# Side chain by side chain: a minibinder for an archaeal editing domain

The surface this binder covered was built mostly from β-strands, with loops and a short helical stretch at its margins. It offered aromatic and aliphatic side chains to lean against, a few charges, and backbone groups open to hydrogen bonding. It belonged to an archaeal protein containing a threonyl-tRNA synthetase editing domain.

The target sequence: MRVLQLHCSEFGYEVKKETPVAEQPANPKEQQLEDVLVCFICYEKSDEGRTDEITKEFVENIKVDVSRIGCSSVLLYPYAHLSKNLGSPRRAKGFLNNLRQSLQKEGIEVHKSPFGWYKAFNLACIGHPLSEAYREF

The starting minibinder, 66 residues long: GVEEDAQRAIELMYRIAGDDADIEIMREAAVLAKEAHDRTTNEEARSVLRNYHQIANGFYENRRRQ

Predicted structure:
């Protein structure tokens, strides 16, 4: 799993067009968030045998990040452009739902953009040393 | 051409996500994505390049302010 993280003062997205693997319904179709840790997430082929392990590792990393940076919420944003070796869309969709639920159980306010939809977004970064990270799990 | 610039911008996305990511790679990716976006009329390609520019420029600005 590859993750690009950016702590944004503002992040907004809108769904534009569904794909054959689009999550139904696209809910929410648009969202505007402030003070959000945006996680651009790519589920990879090699993850398909390690889903429970990478879930636990990701959740522990996000707990530490939220504690250190003090953001108001986390956004899980499916983003396939981080890898050439994509996992199956069905498994990726289920994985992202499980990440959301696992973070919610930790008391973190978490949002997830609809899987399998082309989206447009705008962002404004905060610009502090802890506001960006790249991780492979 | 527009196609070459778009392909180079997309290729640099993997480097932003990689271990060798640095501020100059982020800046170059942002510039190429914007130039390719401004020159293409294909709406799907424009949308992809716009979003990529947002990410690359966001990381560049975040890194520059550190």
């Amino acid at each position: 799993m590859r993750v690009l993280q950016l702590h944004c003062s503002e992040f907004g997205y809108e769904v534009k067009k569904e794909t054959p693997v689009a999550e139904q319904p696209a809910n929410p179709k648009e969202q505007q968030l402030e003070d959000v840790l945006v996680c651009f997430i790519c589920y990879e082929k090699s993850d398909e045998g390690r889903t429970d392990e990478i879930t636990k590792e990701f959740v522990e990393n996000i707990k530490v990040d939220v504690s250190r940076i003090g953001c108001s919420s986390v956004l899980l944003y499916p983003y396939a452009h981080l890898s050439k070796n994509l996992g199956s869309p069905r498994r990726a969709k289920g994985f992202l739902n499980n990440l959301r639920q696992s973070l919610q159980k930790e008391g973190i306010e978490v949002h997830k953009s609809p899987f399998g939809w082309y989206k447009a977004f705008n962002l404004a970064c905060i610009g502090h040393p802890l506001s960006e990270a790249y991780r492979e799990f | 051409g527009v196609e070459e610039d778009a392909q180079r911008a997309i290729e640099l996305m993997y480097r932003i996500a990689g271990d060798d990511a640095d501020i100059e790679i982020m800046r170059e990716a942002a510039v190429l994505a914007k130039e390719a976006h401004d020159r293409t009329t294909n709406e799907e390609a424009r949308s992809v390049l716009r979003n990529y520019h947002q990410i690359a420029n966001g990381f560049y600005e975040n890194r520059r302010r550190q």

All structures and binding effects here, however plausible, were computed rather than measured. Each mutant was made from the running best and compared with it, and every change was in the binder.

## A17V

Judged against the starting design, the A17V mutant's predicted hold on the target was firmer. In helix 1, alanine had rested against target L4 and Y134, with a backbone hydrogen bond to Y134. Valine lost that bond but kept both neighbours, and its extra methyl groups probably filled the nonpolar space more fully. A17V was carried forward.

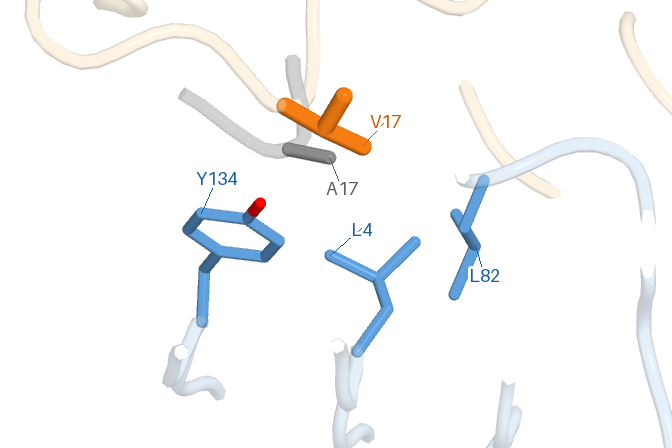
A17V beside target L4, L82 and Y134, with the old side chain in gray, the new one in orange and target residues in blue. Throughout, dashed lines are the polar contacts of just the one model drawn; the text follows the consensus of the predictions, so the two can differ.

## N51D

N51D, when placed in the running best, shifted predicted binding unfavorably. This helix 3 asparagine had hydrogen-bonded to the backbone of target K119 and F121. Aspartate still touched F121, but gave up those bonds for one to target Y79, and nearby hydrogen bonds rearranged. A likely reason is that aspartate, unlike asparagine, cannot donate a hydrogen bond to a backbone carbonyl. N51 stayed.

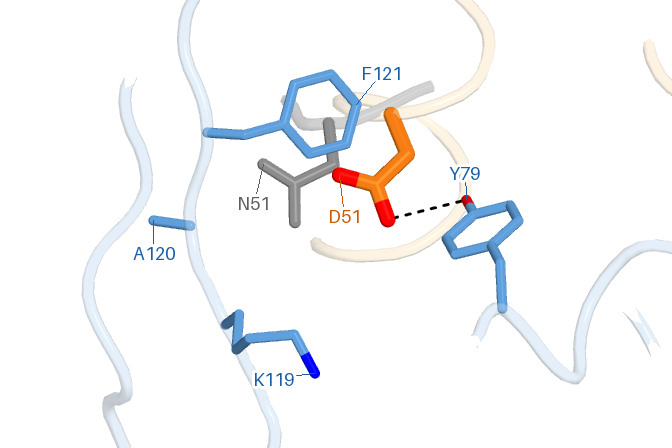
N51D with target Y79, K119, A120 and F121.

## E61L

E61L appeared to impair modelled binding. The glutamate in helix 3 had only grazed target C125, and leucine found no lasting partner, so the local contacts explained little. The cost may have been indirect, since binder N62 lost touch with target L6, and binder Q66 with target H128. The change was dropped.

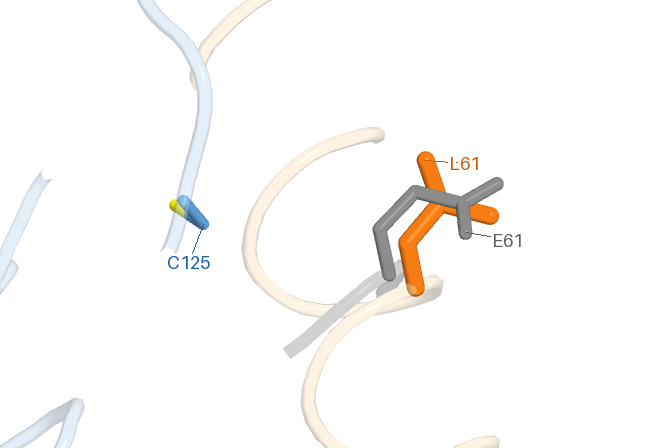
E61L near target C125.

## R65L

The expected effect of R65L on affinity was detrimental. Near the end of helix 3, arginine had hydrogen-bonded to the backbone of target C125 and lain against G127. Leucine, whose side chain cannot form hydrogen bonds, merely brushed G127. Losing that attachment plausibly mattered in this design, and R65 was retained.

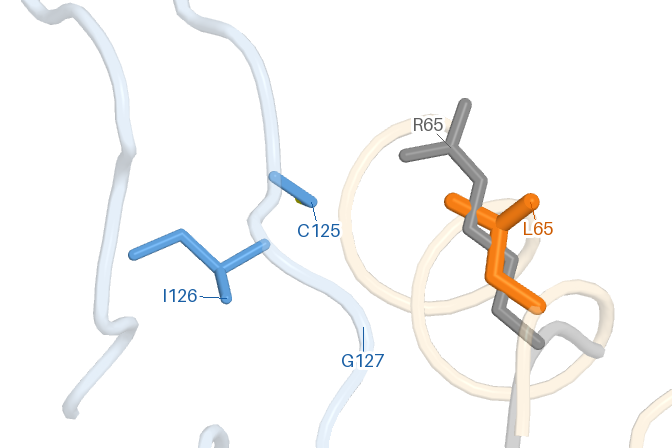
R65L beside target C125, I126 and G127.

## N62F

Consider N62F: it was predicted to hurt binding severely. The helix 3 asparagine had nestled against target L6 and C125 while hydrogen-bonding to S131 and the G127 backbone. The mutant could not be placed on the target with confidence, so its contacts were unknown. Presumably a bulky ring could neither fit this niche nor satisfy its polar groups. N62 stayed.

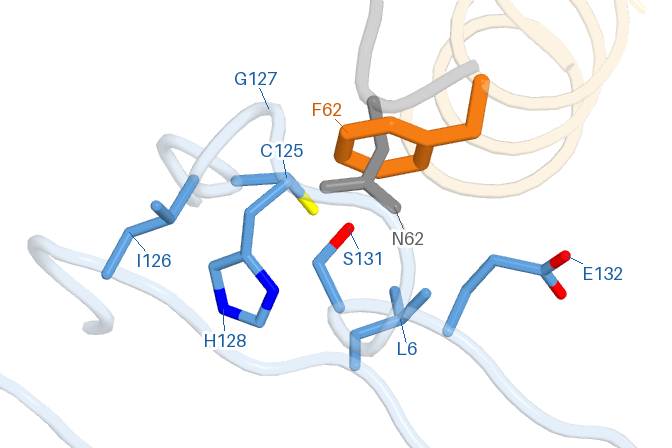
N62F among target L6, C125, G127, S131 and E132.

## S47I

When it came to S47I, predicted binding got better. Serine, early in helix 3, had hardly reached target K119. Isoleucine settled against target K16 and Y118, probably because a larger hydrophobic group suits an aromatic ring and the hydrocarbon stem of a lysine. Nearby, binder E44 gained contact with target K17, and binder V48 with target Y118. S47I joined the running best.

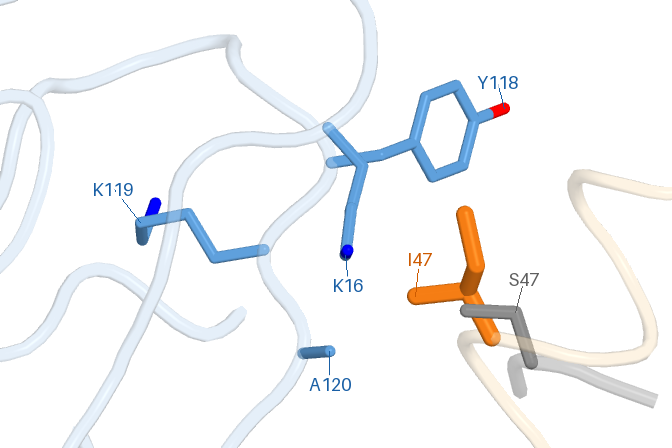
S47I with target K16, Y118, K119 and A120.

## R50H

Compared with the running best, the R50H mutant had a firmer computed grip. At this helix 3 position, arginine and histidine both hydrogen-bonded to target N122 and the backbone of F121, so the contacts did not explain the gain. The shorter histidine may have made the same bonds with less flexibility to give up. R50H was kept.

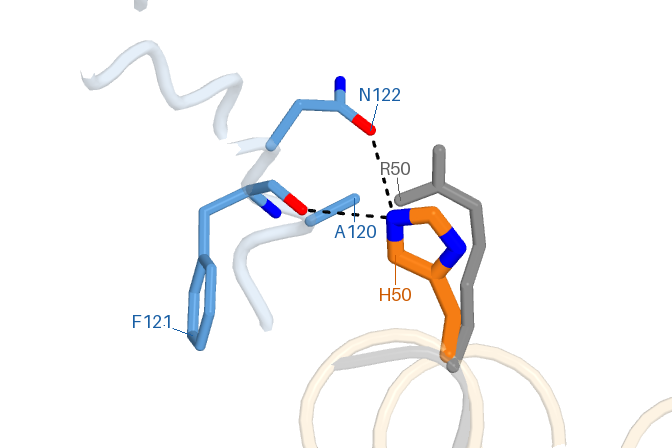
R50H beside target A120, F121 and N122.

## F59L

Placing F59L in the running best shifted modelled binding favorably. Phenylalanine in helix 3 had pressed against target L4, L6 and E132, whereas leucine touched only L6 and E132. The smaller side chain may have fitted more comfortably, a reminder that reaching more neighbours need not mean packing better. F59L was carried forward.

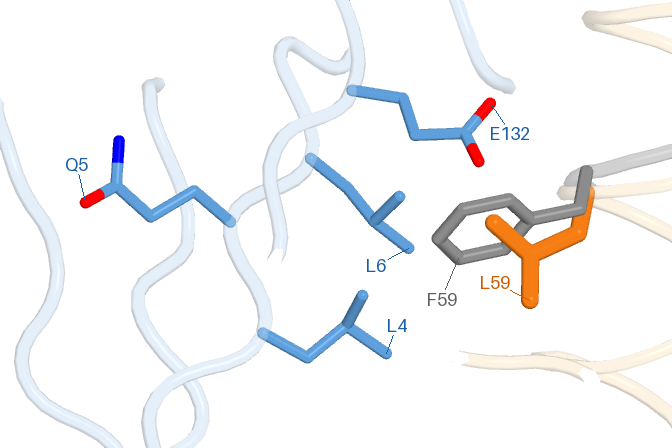
F59L with target L4, Q5, L6 and E132.

## D19G

D19G appeared to have no effect on predicted binding. Neither aspartate nor glycine at this loop position kept in contact with the target. Nearby packing shuffled, with binder V17 trading target L4 for L82 and binder Y14 letting go of L82, but no net benefit emerged. The running best was unchanged.

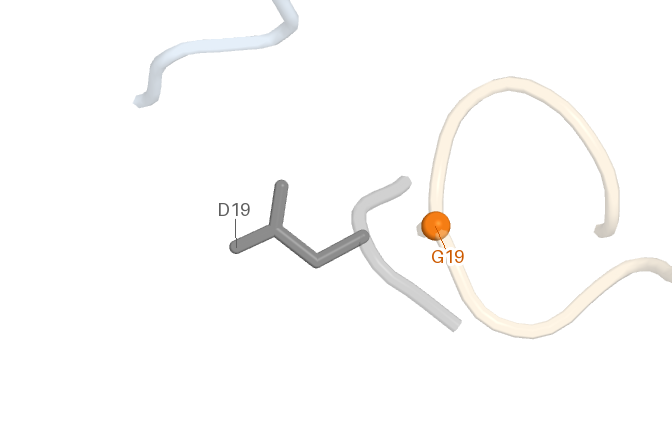
D19G, with no target residue close enough to be drawn.

## D5T

No effect on affinity was expected from D5T. This helix 1 position had no lasting target contact before or after, which probably explains why removing its charge mattered so little. D5 stayed.

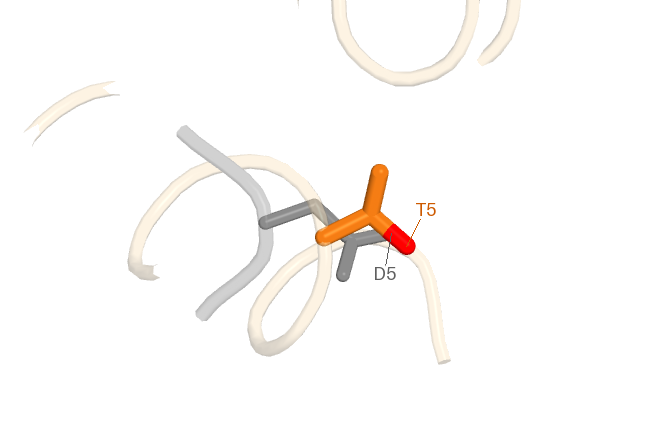
D5T, with no target residue near enough to show.

## I10R, V17A and D19G

Take I10R, V17A and D19G together: the combination helped predicted binding. In helix 1, position 10 made no steady contact as either isoleucine or arginine. Position 17, back to alanine, lay against target L82 instead of L4 and Y134, while the loop glycine skimmed target Y134. Elsewhere, binder Y14 gained target H81 and binder I47 gained target A120, although binder Q66 released target H128.

Helix 1 may have settled differently, but no single change could take the credit. Tried alone in earlier designs, D19G had been neutral and valine had outperformed alanine. All three changes were carried forward.

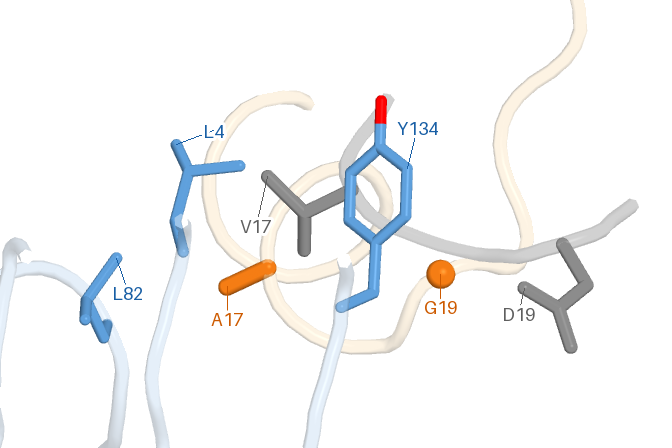
V17A and D19G with target L4, L82 and Y134.

## R65S

As for R65S, computed binding stayed where it was. By now, the helix 3 arginine only brushed target C125, I126 and G127, without its earlier hydrogen bond. Serine kept a faint touch on G127. There was apparently less to lose than when R65L was tried, and R65 remained.

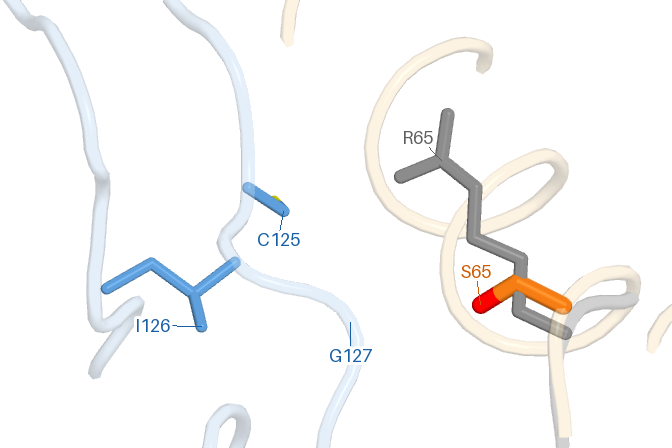
R65S beside target C125, I126 and G127.

## R65M

Judged against the running best, the R65M mutant's predicted hold was neither firmer nor looser. Methionine replaced arginine's glancing contacts with closer packing against target G127. A glycine offers little surface to bury, which may be why this earned nothing. The change was not kept.

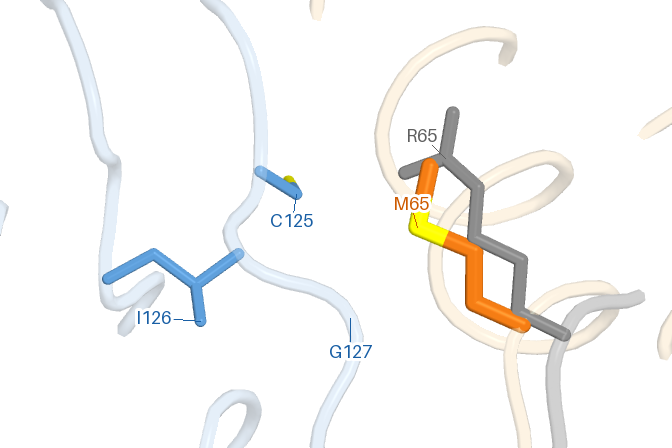
R65M beside target C125, I126 and G127.

## Y52L

Y52L, placed in the running best, left modelled binding about where it was. The helix 3 tyrosine had leaned on target H81 and hydrogen-bonded to it, while leucine scarcely reached target Y79. Binder L59 picked up target L4, which may have compensated, or the H81 contact may have been worth little. Y52 stayed.

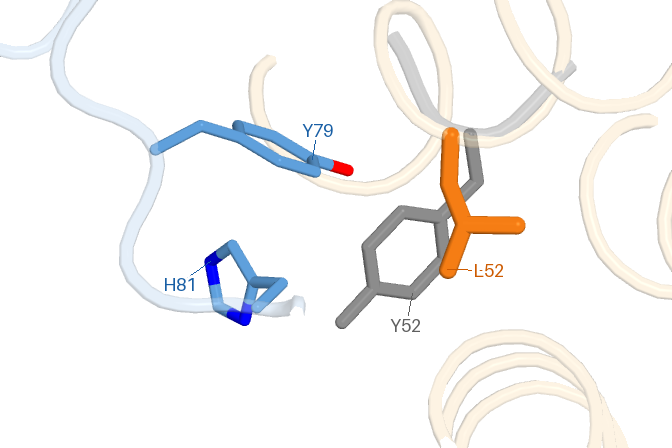
Y52L with target Y79 and H81.

## G58V

G58V seemed to make no difference to predicted binding. Glycine in helix 3 had only skimmed target L123 and C125, and valine packed against both. However, binder Q54 lost its packing with target L123, binder L59 lost target L6, and binder N62 lost its bond to the target G127 backbone. Gains and losses plausibly cancelled, and G58 remained.

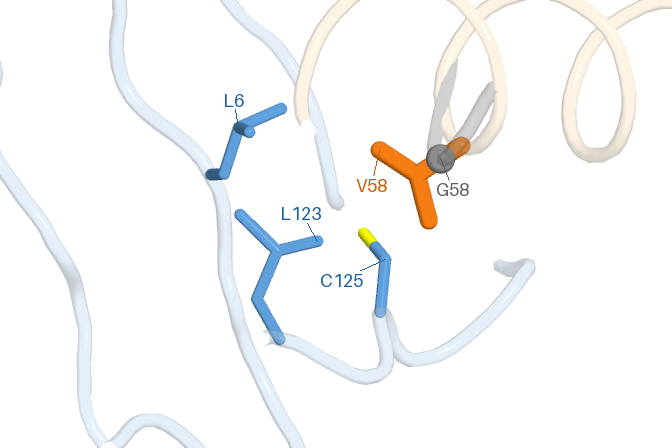
G58V among target L6, L123 and C125.

## A17I

The computed effect of A17I on affinity was detrimental. Isoleucine in helix 1 kept alanine's contact with target L82 and added Y134, but binder Y14 came away from target H81 and L82, and binder V48 from target Y118. Valine had helped here earlier, so the room available probably depended on the surrounding design, and isoleucine may have exceeded it. A17 stayed.

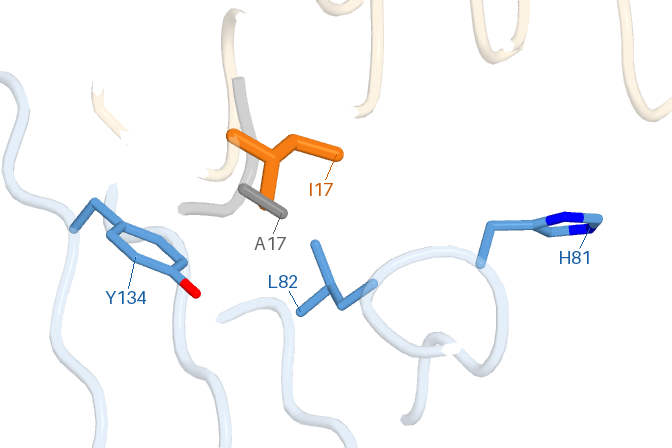
A17I with target H81, L82 and Y134.

## V48T

Consider V48T: it left predicted binding essentially unchanged. The helix 3 valine had sat against target H81 and Y118, whereas threonine, similar in shape but more polar, touched them only lightly. This suggested that the packing here contributed little. V48 was retained.

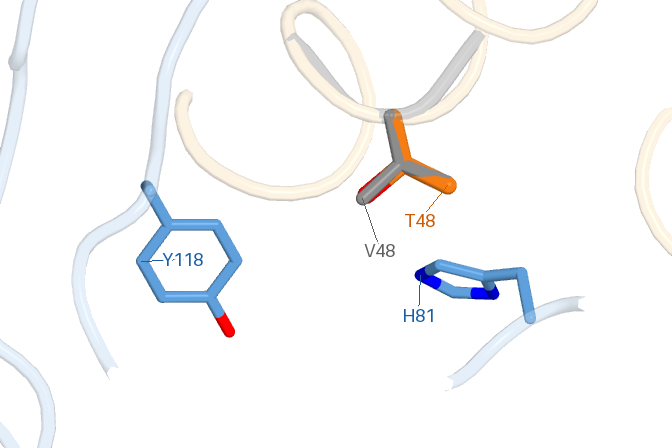
V48T beside target H81 and Y118.

## The resulting design

The best design overall came from the triple change, and it was predicted to bind far better than the start. It carried I10R, D19G, S47I, R50H and F59L, with position 17 back at its original alanine.

Its sequence: GVEEDAQRARELMYRIAGGDADIEIMREAAVLAKEAHDRTTNEEARIVLHNYHQIANGLYENRRRQ

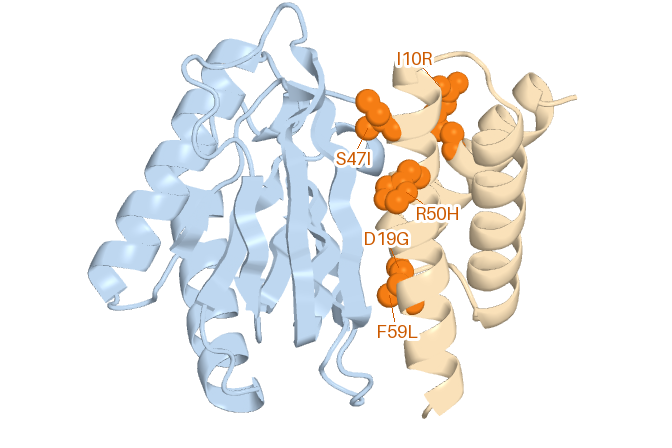
The whole final complex, with the target in pale blue, the binder in pale orange and side chains that differ from the start as orange spheres.

## What this target wants from a binder

The predictions favored a helix laid along the target's strands, with polar side chains reaching for exposed backbone. In binder helix 3, H50, N51 and Q54 bonded to the target backbone at K119, F121 and L123, while binder N62 engaged target G127, S131 and E132. Asparagine was preferred to aspartate at 51 and strongly preferred to phenylalanine at 62, and histidine was preferred to arginine at 50.

Around those bonds, the models favored medium-sized hydrophobic groups: isoleucine at 47 against target K16, Y118 and A120, and leucine at 59 against target L6. Binder I55 covered target F40, Y79 and F121, and binder Y14 lay along target H81 to K84. Salt bridges joined binder E11, E44 and R63 to target K84, K17 and E132, respectively. Those charged positions, like Y14, Q54 and I55, were never varied, so their roles rested on the modelled structure alone.

Binder position 17 suited a small nonpolar residue, alanine or valine depending on its surroundings. The predictions argued against isoleucine there, against leucine at 61 or 65, and above all against placing a bulky ring where a compact amide bonded to the target. They favored added bulk when it left the neighbouring contacts largely intact.